Target, the N-methyl-D-aspartate receptor NMDAR2C subunit from Moraxellaceae: MIDEQNLQLLERSWRRSFQTYPFSQNQSDSLFTQLLKAYSESQRSYHTLQHLMECLTKFERVFELSDHPREIEVALWFHDAIYDVKGHDNERMSADWAKKSVLDAGGTVDEGNRIYDLIMITQHSALPQTHDEKVLVDIDLSILGESMERFDEYDRQVRQEYAWVADDIFKEKRREVLGGFLARSQIFNSEYFFTHFEHFARENLKRALSQL

Starting nanobody, numbered sequentially along the chain: QVQLQESGGGLVQAGGSLRLSCAASERASNFAYMGWFRQGPGKEREFAAAISSSGRSTYYADSVKGRFTISRDNDKNTVYLQMNSLKPDDTAVYYCAAFFLDSVIKNNNISAVAYWGQGTQVTVSS

Predicted starting complex, target first:
Amino acid sequence: MIDEQNLQLLERSWRRSFQTYPFSQNQSDSLFTQLLKAYSESQRSYHTLQHLMECLTKFERVFELSDHPREIEVALWFHDAIYDVKGHDNERMSADWAKKSVLDAGGTVDEGNRIYDLIMITQHSALPQTHDEKVLVDIDLSILGESMERFDEYDRQVRQEYAWVADDIFKEKRREVLGGFLARSQIFNSEYFFTHFEHFARENLKRALSQL
Amino acid sequence: QVQLQESGGGLVQAGGSLRLSCAASERASNFAYMGWFRQGPGKEREFAAAISSSGRSTYYADSVKGRFTISRDNDKNTVYLQMNSLKPDDTAVYYCAAFFLDSVIKNNNISAVAYWGQGTQVTVSS
């Protein structure tokens, strides 16, 4: 059951992100609904509205530190909008949808391209270069630095999304992914997220790896 | 894969009553609102009634206020529409709907409905 507090968070973020576009209220409401439907898909365990709301909540804390805060928030809304656990193009397809939606809403091509690039950095295959890319990547990775209870829940949720993968294969791939983060000299790129999340992230990663 | 299954439609004489049911899949609690829209012959689909997920708020089109009552059973993921004092103008296909935004109600914005049922026919004879 979606509660009033969660809906207020989502609506507040949506107004902040999309209310300045010239598209009609009906077009805006339709897009909002399509995105909530996407994050509500039954195969998702981690990449749900919970993940989106956690990202938006963390973004509210760092909004004033961003160069184009509205563009980061639009990118957050779309960054996992397309999510097929067996697919290899989720970020690109999500970025495509975001750019098309921004252009259809009356945004500029330059704005659409910046939002596209912000979403693409969530592949985590290239290092973020701009300040806003660093903020977005840190928000997306901030789950690593949550409380033990939330991190362990996230870890179970990821296992559940990959339930179709045999356990030994999953463990090998998971060790590679988590080990990759732990091997970095610095997981978080911005001062705020490094200060508040880095230590807990390293503790969580060590614990998760020891159990694989 | 949210599915909405309506039942309870049929033929009734003017002044009579019907009760519609809409059963949602196990995940219907993910919506802020459930309710009913209707489409009469040659007309646009229009809002009839809605209820919030908590059951604390109910909404009615002016044309049905006082005659229709919406309720829900959260344990069964089912929403009910009790239709009393039926009139020939109430003849329509009644669609169950699930949605997130109250502007769906306020603006009759059917494009922002997240999921629709298949519809059930209500026919009110003179």
């Amino acid at each position: 059951m979606i509660d009033e507090q969660n809906l207020q968070l989502l609506e507040r973020s949506w107004r902040r992100s999309f209310q300045t576009y010239p598209f009609s209220q009906n077009q805006s409401d339709s897009l909002f609904t399509q995105l909530l439907k996407a994050y509500s898909e039954s195969q998702r365990s981690y990449h749900t509205l919970q993940h989106l709301m956690e990202c938006l909540t963390k973004f509210e804390r760092v909004f004033e530190l961003s160069d184009h805060p509205r563009e980061i928030e639009v990118a957050l809304w779309f960054h996992d909008a397309i999510y097929d656990v067996k697919g290899h193009d989720n970020e690109r397809m999500s970025a495509d949808w975001a750019k098309k939606s921004v252009l259809d809403a009356g945004g500029t091509v330059d704005e659409g391209n910046r939002i596209y690039d912000l979403i693409m950095i969530t592949q985590h295959s290239a290092l973020p270069q701009t300040h806003d890319e660093k903020v977005l990547v840190d928000i997306d990775l901030s789950i690593l630095g949550e409380s033990m209870e939330r991190f362990d829940e996230y870890d179970r949720q990821v296992r559940q999304e990959y339930a179709w993968v045999a356990d030994d294969i999953f463990k090998e791939k998971r060790r590679e992914v988590l080990g990759g983060f732990l091997a970095r000299s610095q997981i978080f790129n911005s001062e705020y997220f490094f200060t508040h999340f880095e230590h807990f992230a390293r503790e969580n990663l060590k614990r998760a790896l020891s159990q694989l | 894969q949210v599915q909405l299954q309506e039942s309870g439609g049929g033929l009734v004489q003017a002044g009579g009553s019907l009760r519609l049911s809409c059963a949602a899949s196990e995940r219907a609690s993910n919506f802020a609102y459930m309710g009913w829209f209707r489409q009469g012959p040659g007309k646009e689909r229009e809002f009839a009634a809605a209820i919030s997920s908590s059951g604390r708020s109910t909404y009615y089109a002016d044309s049905v206020k006082g005659r229709f009552t919406i309720s829900r059973d959260n344990d069964k993921n089912t929403v009910y529409l009790q239709m009393n004092s039926l009139k020939p103008d109430d003849t329509a296909v009644y669609y169950c709907a699930a949605f997130f935004l109250d502007s769906v109600i306020k603006n009759n914005n059917i494009s922002a409905v997240a999921y629709w049922g298949q519809g059930t026919q209500v026919t009110v004879s003179s």

All structures and binding outcomes here were computed, and none was measured in an assay.

## Variant 1: F31L

The binder bearing F31L was predicted to engage the target about as tightly as the parent sequence did. Neither phenylalanine nor leucine made a steady target contact from this CDR1 position. Binder R27 gained a hydrogen bond to the backbone of target S40 and packed against target S42, with no evident benefit. The change was not kept.

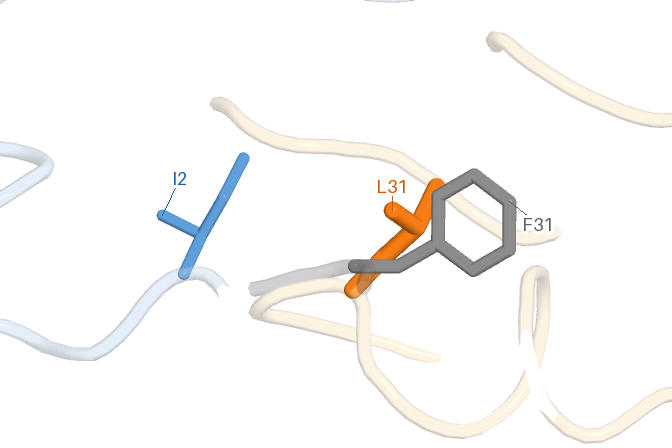
F31L near target I2, with the old side chain in gray, the new one in orange and target residues in blue. The close-ups each come from a single predicted structure, whose polar contacts are dashed; some don't hold up in repeat predictions, and the text doesn't count them.

## Variant 2: S29N

After S29N, the modelled binder held on to the target about as tightly as the parent sequence. This CDR1 serine only grazed target M1 and I2, and the longer asparagine did the same. Exchanging one small polar group for another apparently mattered little at such a glancing contact, and serine stayed.

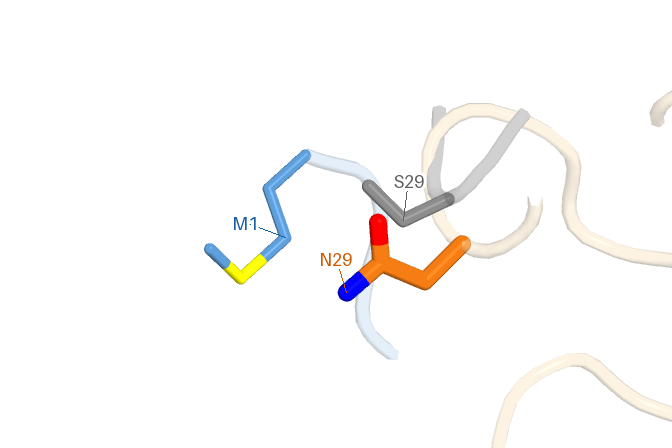
S29N beside target M1.

## Variant 3: F100W

With F100W, the binder was predicted to grip the target better. In CDR3, phenylalanine had packed against target L36 alone, whereas tryptophan reached I2, T33, L36 and K37. The larger ring probably covered more of the nonpolar surface offered by these residues, which can include the threonine methyl and the hydrocarbon stem of the lysine. This variant became the parent sequence.

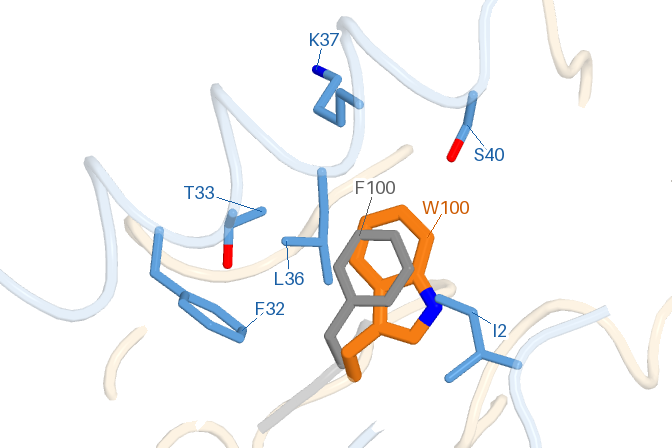
F100W with target I2, F32, T33, L36, K37 and S40.

## Variant 4: L101H

Bearing the L101H substitution, the binder was expected to bind far less strongly. The CDR3 leucine had rested against target E11, D29 and F32. Histidine kept the latter two and added a hydrogen bond to D29, but no longer reached E11. The new bond may have been poor compensation for placing a flat, polar ring where a nonpolar side chain had met F32. Leucine was retained.

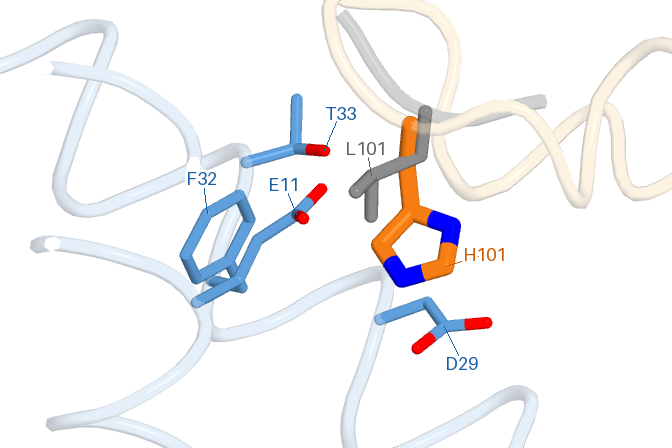
L101H among target E11, D29, F32 and T33.

## Variant 5: S103R

The binder bearing S103R engaged the target more tightly than the parent sequence in the prediction. Serine at this CDR3 position had made a hydrogen bond to target D29. Arginine formed salt bridges with both E11 and D29 and packed against Q25 and D29, while binder N109 picked up a hydrogen bond to the backbone of target N26. A long, positive side chain appeared well suited to this acidic patch. S103R was carried forward alongside F100W.

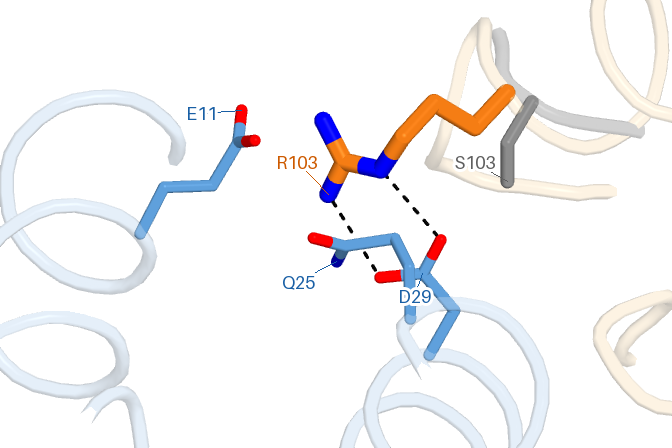
S103R with target E11, Q25 and D29.

## Variant 6: R103Y

After R103Y, the binder was predicted to hold on far more loosely than the parent sequence. Tyrosine still lay against target D29, but the salt bridges and the Q25 contact disappeared, as did the bond from binder N109 to the backbone of target N26. This suggested that arginine had helped through its charge and flexible reach, which a bulky neutral ring could not supply. R103 stayed.

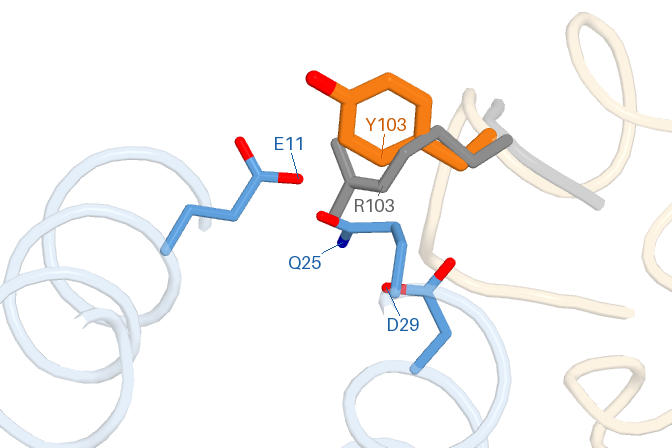
R103Y with target E11, Q25 and D29.

## Variant 7: N107L

With N107L, the computed grip on the target was far worse. In the parent sequence, this CDR3 asparagine hydrogen-bonded to target N26, which a leucine side chain cannot do. The variant could not be placed on the target with confidence, so its contacts were unknown. Losing the bond or disturbing the shape of the loop were both plausible causes. The change was dropped.

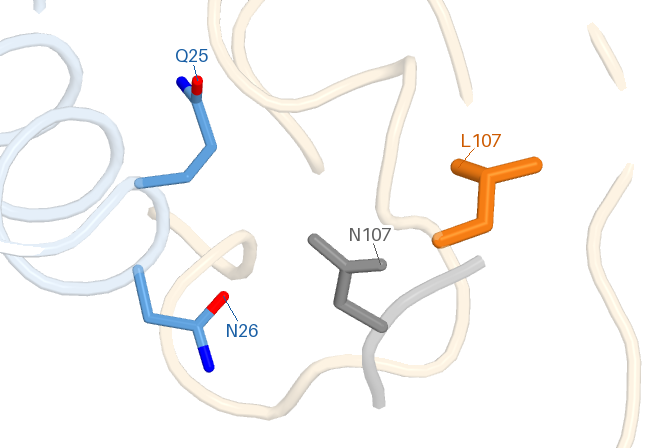
N107L laid onto the pose of the parent sequence, near target Q25 and N26.

## Variant 8: A112S

Bearing the A112S substitution, the binder was predicted to bind less strongly. Like alanine, serine at this CDR3 position packed against target D29 and made a backbone hydrogen bond to T33. Nearby, however, binder N109 lost its bond to the backbone of target N26, and binder S111 lost its backbone bond to target S30. Binder S29 gained contact with target M1. The added hydroxyl found no partner and may have unsettled this stretch of the loop, so A112 remained.

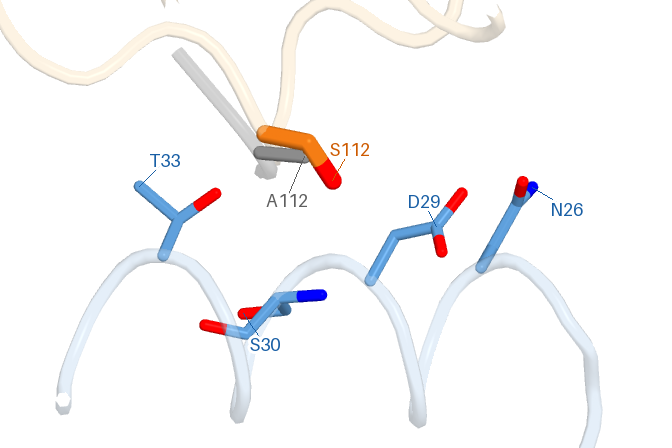
A112S with target N26, D29, S30 and T33.

## Variant 9: W100Q

The binder bearing W100Q was expected to engage the target far less tightly than the parent sequence. Tryptophan had spanned target I2, L7, T33, L36 and K37 in the parent model, while glutamine merely brushed I2 and L7. Binder L101 and R103 also lost their contacts with target E11, and binder A114 no longer packed against target K37. A slim polar side chain probably left the nonpolar patch uncovered and its neighbors less well supported. The change was rejected.

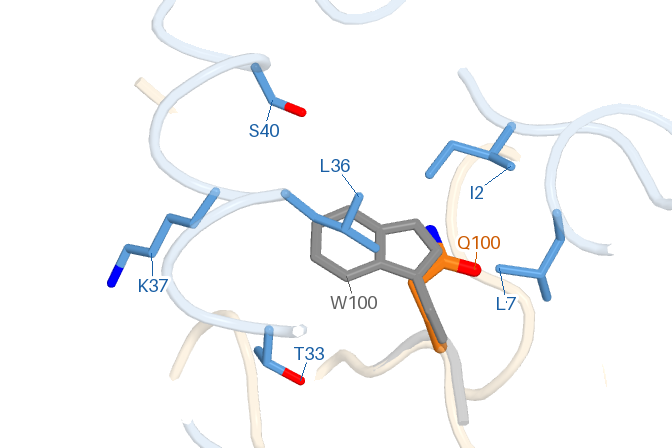
W100Q with target I2, L7, T33, L36, K37 and S40.

## Variant 10: W100L

After W100L, the modelled binder held on more loosely than the parent sequence. Leucine preserved the contacts with target I2 and L36 but gave up L7, T33 and K37, and binder R103 stopped packing against target D29. New contacts from binder R27 to target S40 did not make up the difference. The penalty was smaller than with glutamine, suggesting that nonpolar character and breadth both counted here. W100 was retained.

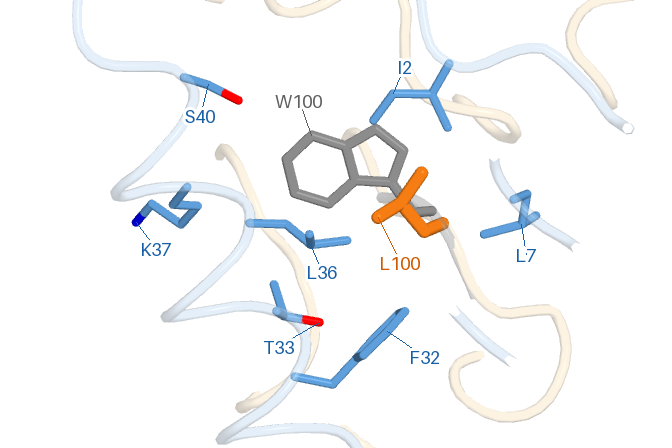
W100L with target I2, L7, F32, T33, L36, K37 and S40.

## Variant 11: L101Y

With L101Y, the binder was predicted to grip the target far worse. Tyrosine touched the same target residues as leucine, E11, D29 and F32, but binder R103 lost its salt bridge to E11. The contacts alone did not clearly account for so large a drop. As with histidine, a rigid ring carrying a polar group may have fitted poorly in a space suited to leucine. The parent sequence was unchanged.

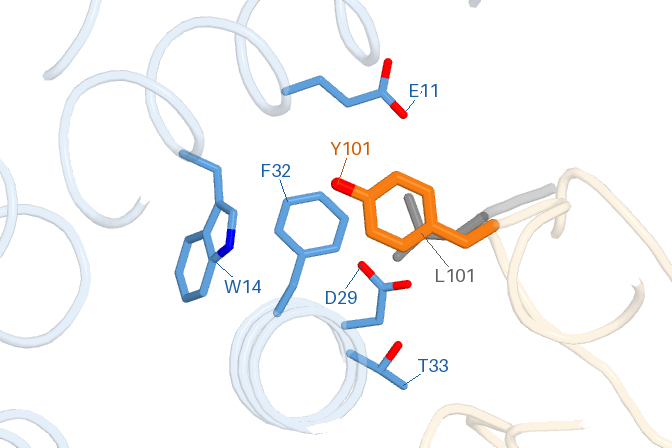
L101Y with target E11, W14, D29, F32 and T33.

## Variant 12: A112W

Bearing the A112W substitution, the binder bound far less strongly in the model. Tryptophan packed against target N26, D29 and S30, but the backbone bond to T33 was lost. Binder W100 came away from target I2 and T33, and binder L101 from target E11. Meanwhile, binder S29 and S53 bonded to the backbone of target I2, and binder A32 met target L7. The bulky ring seemed to have shifted the binder at the expense of the packing around W100. It was not kept.

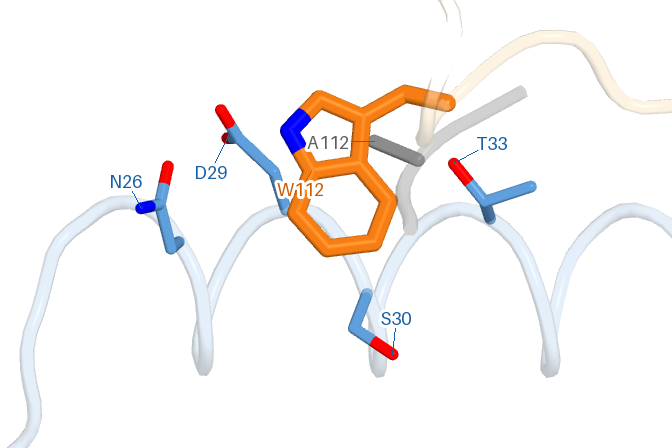
A112W with target N26, D29, S30 and T33.

## Variant 13: S111W

The binder bearing S111W was predicted to engage the target about as tightly as the parent sequence. This CDR3 position hydrogen-bonded to target S30 through its backbone, and did so with either side chain. The ring added no contacts, so it presumably pointed away from the target. Serine stayed.

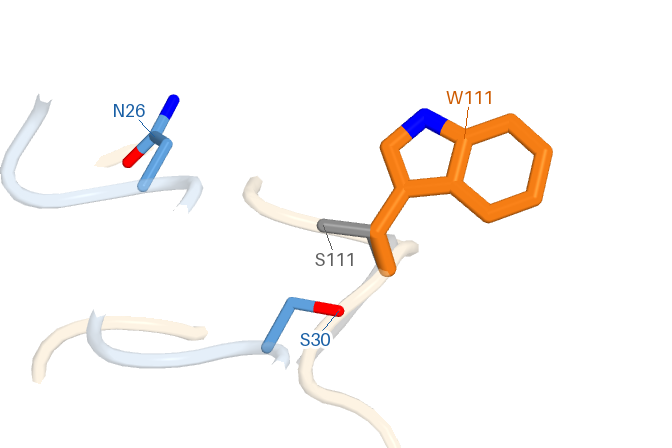
S111W near target N26 and S30.

## Variant 14: L101E

After L101E, the binder was expected to hold on far more loosely than the parent sequence, and no reliable bound arrangement emerged. Leucine had sat against target E11, D29 and F32. In the same place, glutamate would bring a negative charge between two acidic residues and remove nonpolar contact with F32, a likely reason for the result. L101 was retained.

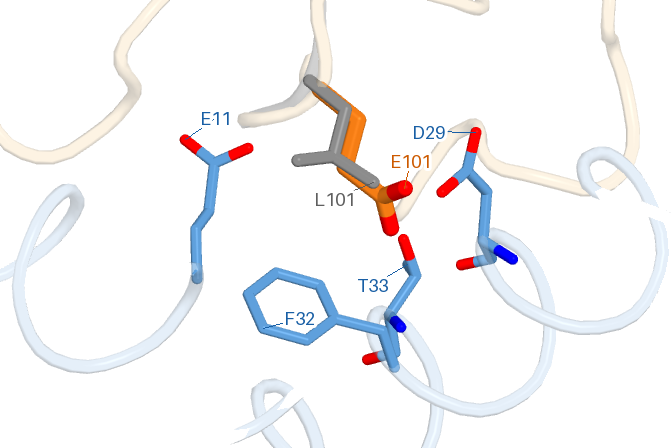
L101E laid onto the pose of the parent sequence, with target E11, D29, F32 and T33.

## Variant 15: N109K

With N109K, the predicted grip was far worse. The CDR3 asparagine had packed against target N26 and bonded to both its side chain and its backbone. Lysine lost the backbone bond but formed a salt bridge with target D29, and binder S29 gained contacts with target M1 and I2. Binder R103 lost target E11 and Q25, and binder L101 also lost E11. Lysine may have competed with R103 around the acidic patch while matching N26 less well than the short amide. The change was dropped.

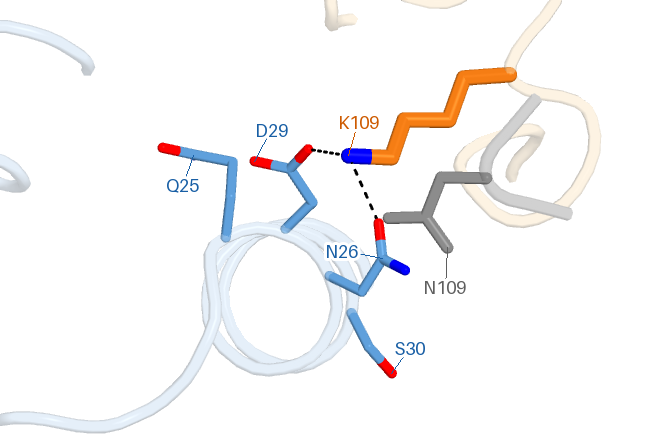
N109K with target Q25, N26, D29 and S30.

## Variant 16: A112L

Bearing the A112L substitution, the binder was predicted to bind more strongly. Leucine packed against target D29 and S30, though the backbone bond to T33 was gone. Binder S29 packed against target M1 and formed a backbone-to-backbone bond with I2, and binder A32 met target L7. The gain came even though binder L101 and R103 lost target E11, and R103 lost Q25.

Tryptophan had brought similar contacts near the target's N-terminus, so those alone could not explain the result. Leucine perhaps added nonpolar packing that serine could not, without displacing W100 as much as the large ring had. This variant became the parent sequence.

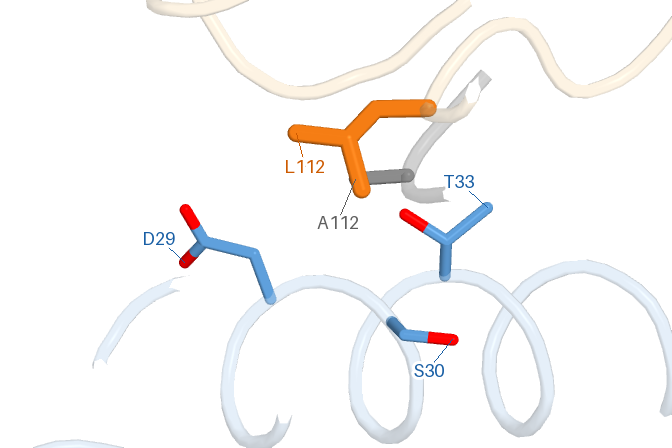
A112L with target D29, S30 and T33.

## Variant 17: S53L

The binder bearing S53L engaged the target less tightly than the parent sequence in the prediction. The CDR2 serine had hydrogen-bonded to the backbone of target I2, and leucine replaced that bond with packing against M1 and I2. Binder N30 also gained contact with target L49, and binder R72 with target M1. The added packing was apparently worth less than a hydroxyl able to satisfy the target backbone. S53 was retained.

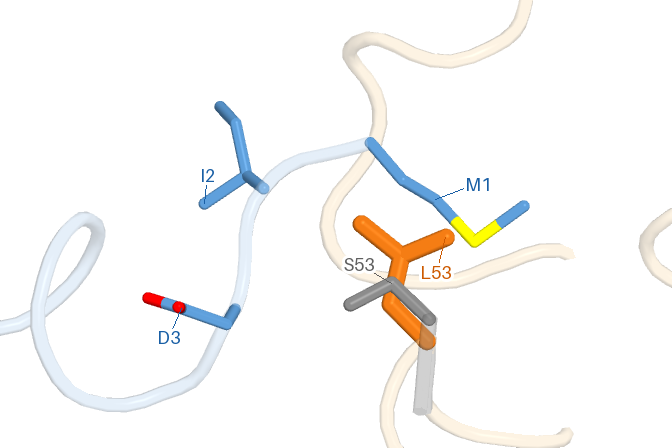
S53L with target M1, I2 and D3.

## Resulting design

The best design carried F100W, S103R and A112L. It had a confidently modelled interface and was predicted to bind far better than the starting nanobody.

Final sequence: QVQLQESGGGLVQAGGSLRLSCAASERASNFAYMGWFRQGPGKEREFAAAISSSGRSTYYADSVKGRFTISRDNDKNTVYLQMNSLKPDDTAVYYCAAFWLDRVIKNNNISLVAYWGQGTQVTVSS

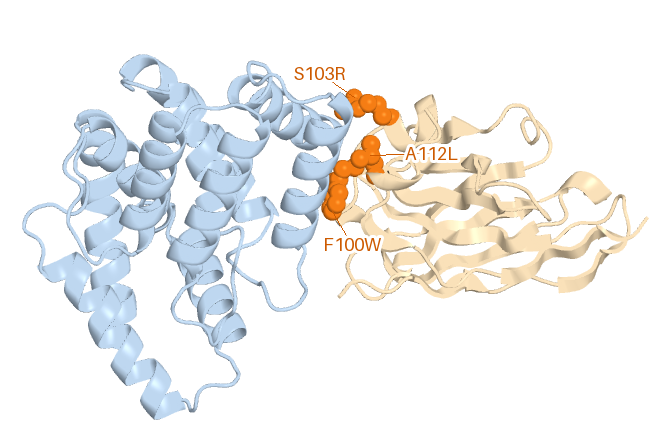
The final complex, with the target in pale blue, the binder in pale orange and the side chains that differ from the start as orange spheres.

The predictions favored an interface carried mainly by CDR3, along the target helix running from Q25 to S40. Binder position 100 did best with a broad aromatic side chain, which in the final model lay against target L36, K37 and S40. Position 101 favored leucine against target D29 and F32, and position 112 a medium-sized nonpolar side chain against target D29 and S30. Position 103 favored arginine, whose salt bridge to target D29 persisted after the one to E11 was lost.

Asparagine was preferred at binder positions 107 and 109, which bonded to target N26 in earlier models, though neither was a steady contact in the final one. Binder A114 and Y115, never varied, rested against target K37. At the target's N-terminus, binder S29 and S53 bonded to the I2 backbone and binder A32 packed against L7, with serine favored over leucine at 53.

The predictions argued against smaller or polar side chains at binder position 100, polar rings or a negative charge at 101, tyrosine at 103, lysine at 109, and serine or tryptophan at 112. The changes tried at 29, 31 and 111 made little difference. Extra contacts alone did not improve predicted binding, which favored side chains that suited their own patch of the target in size, charge and polarity.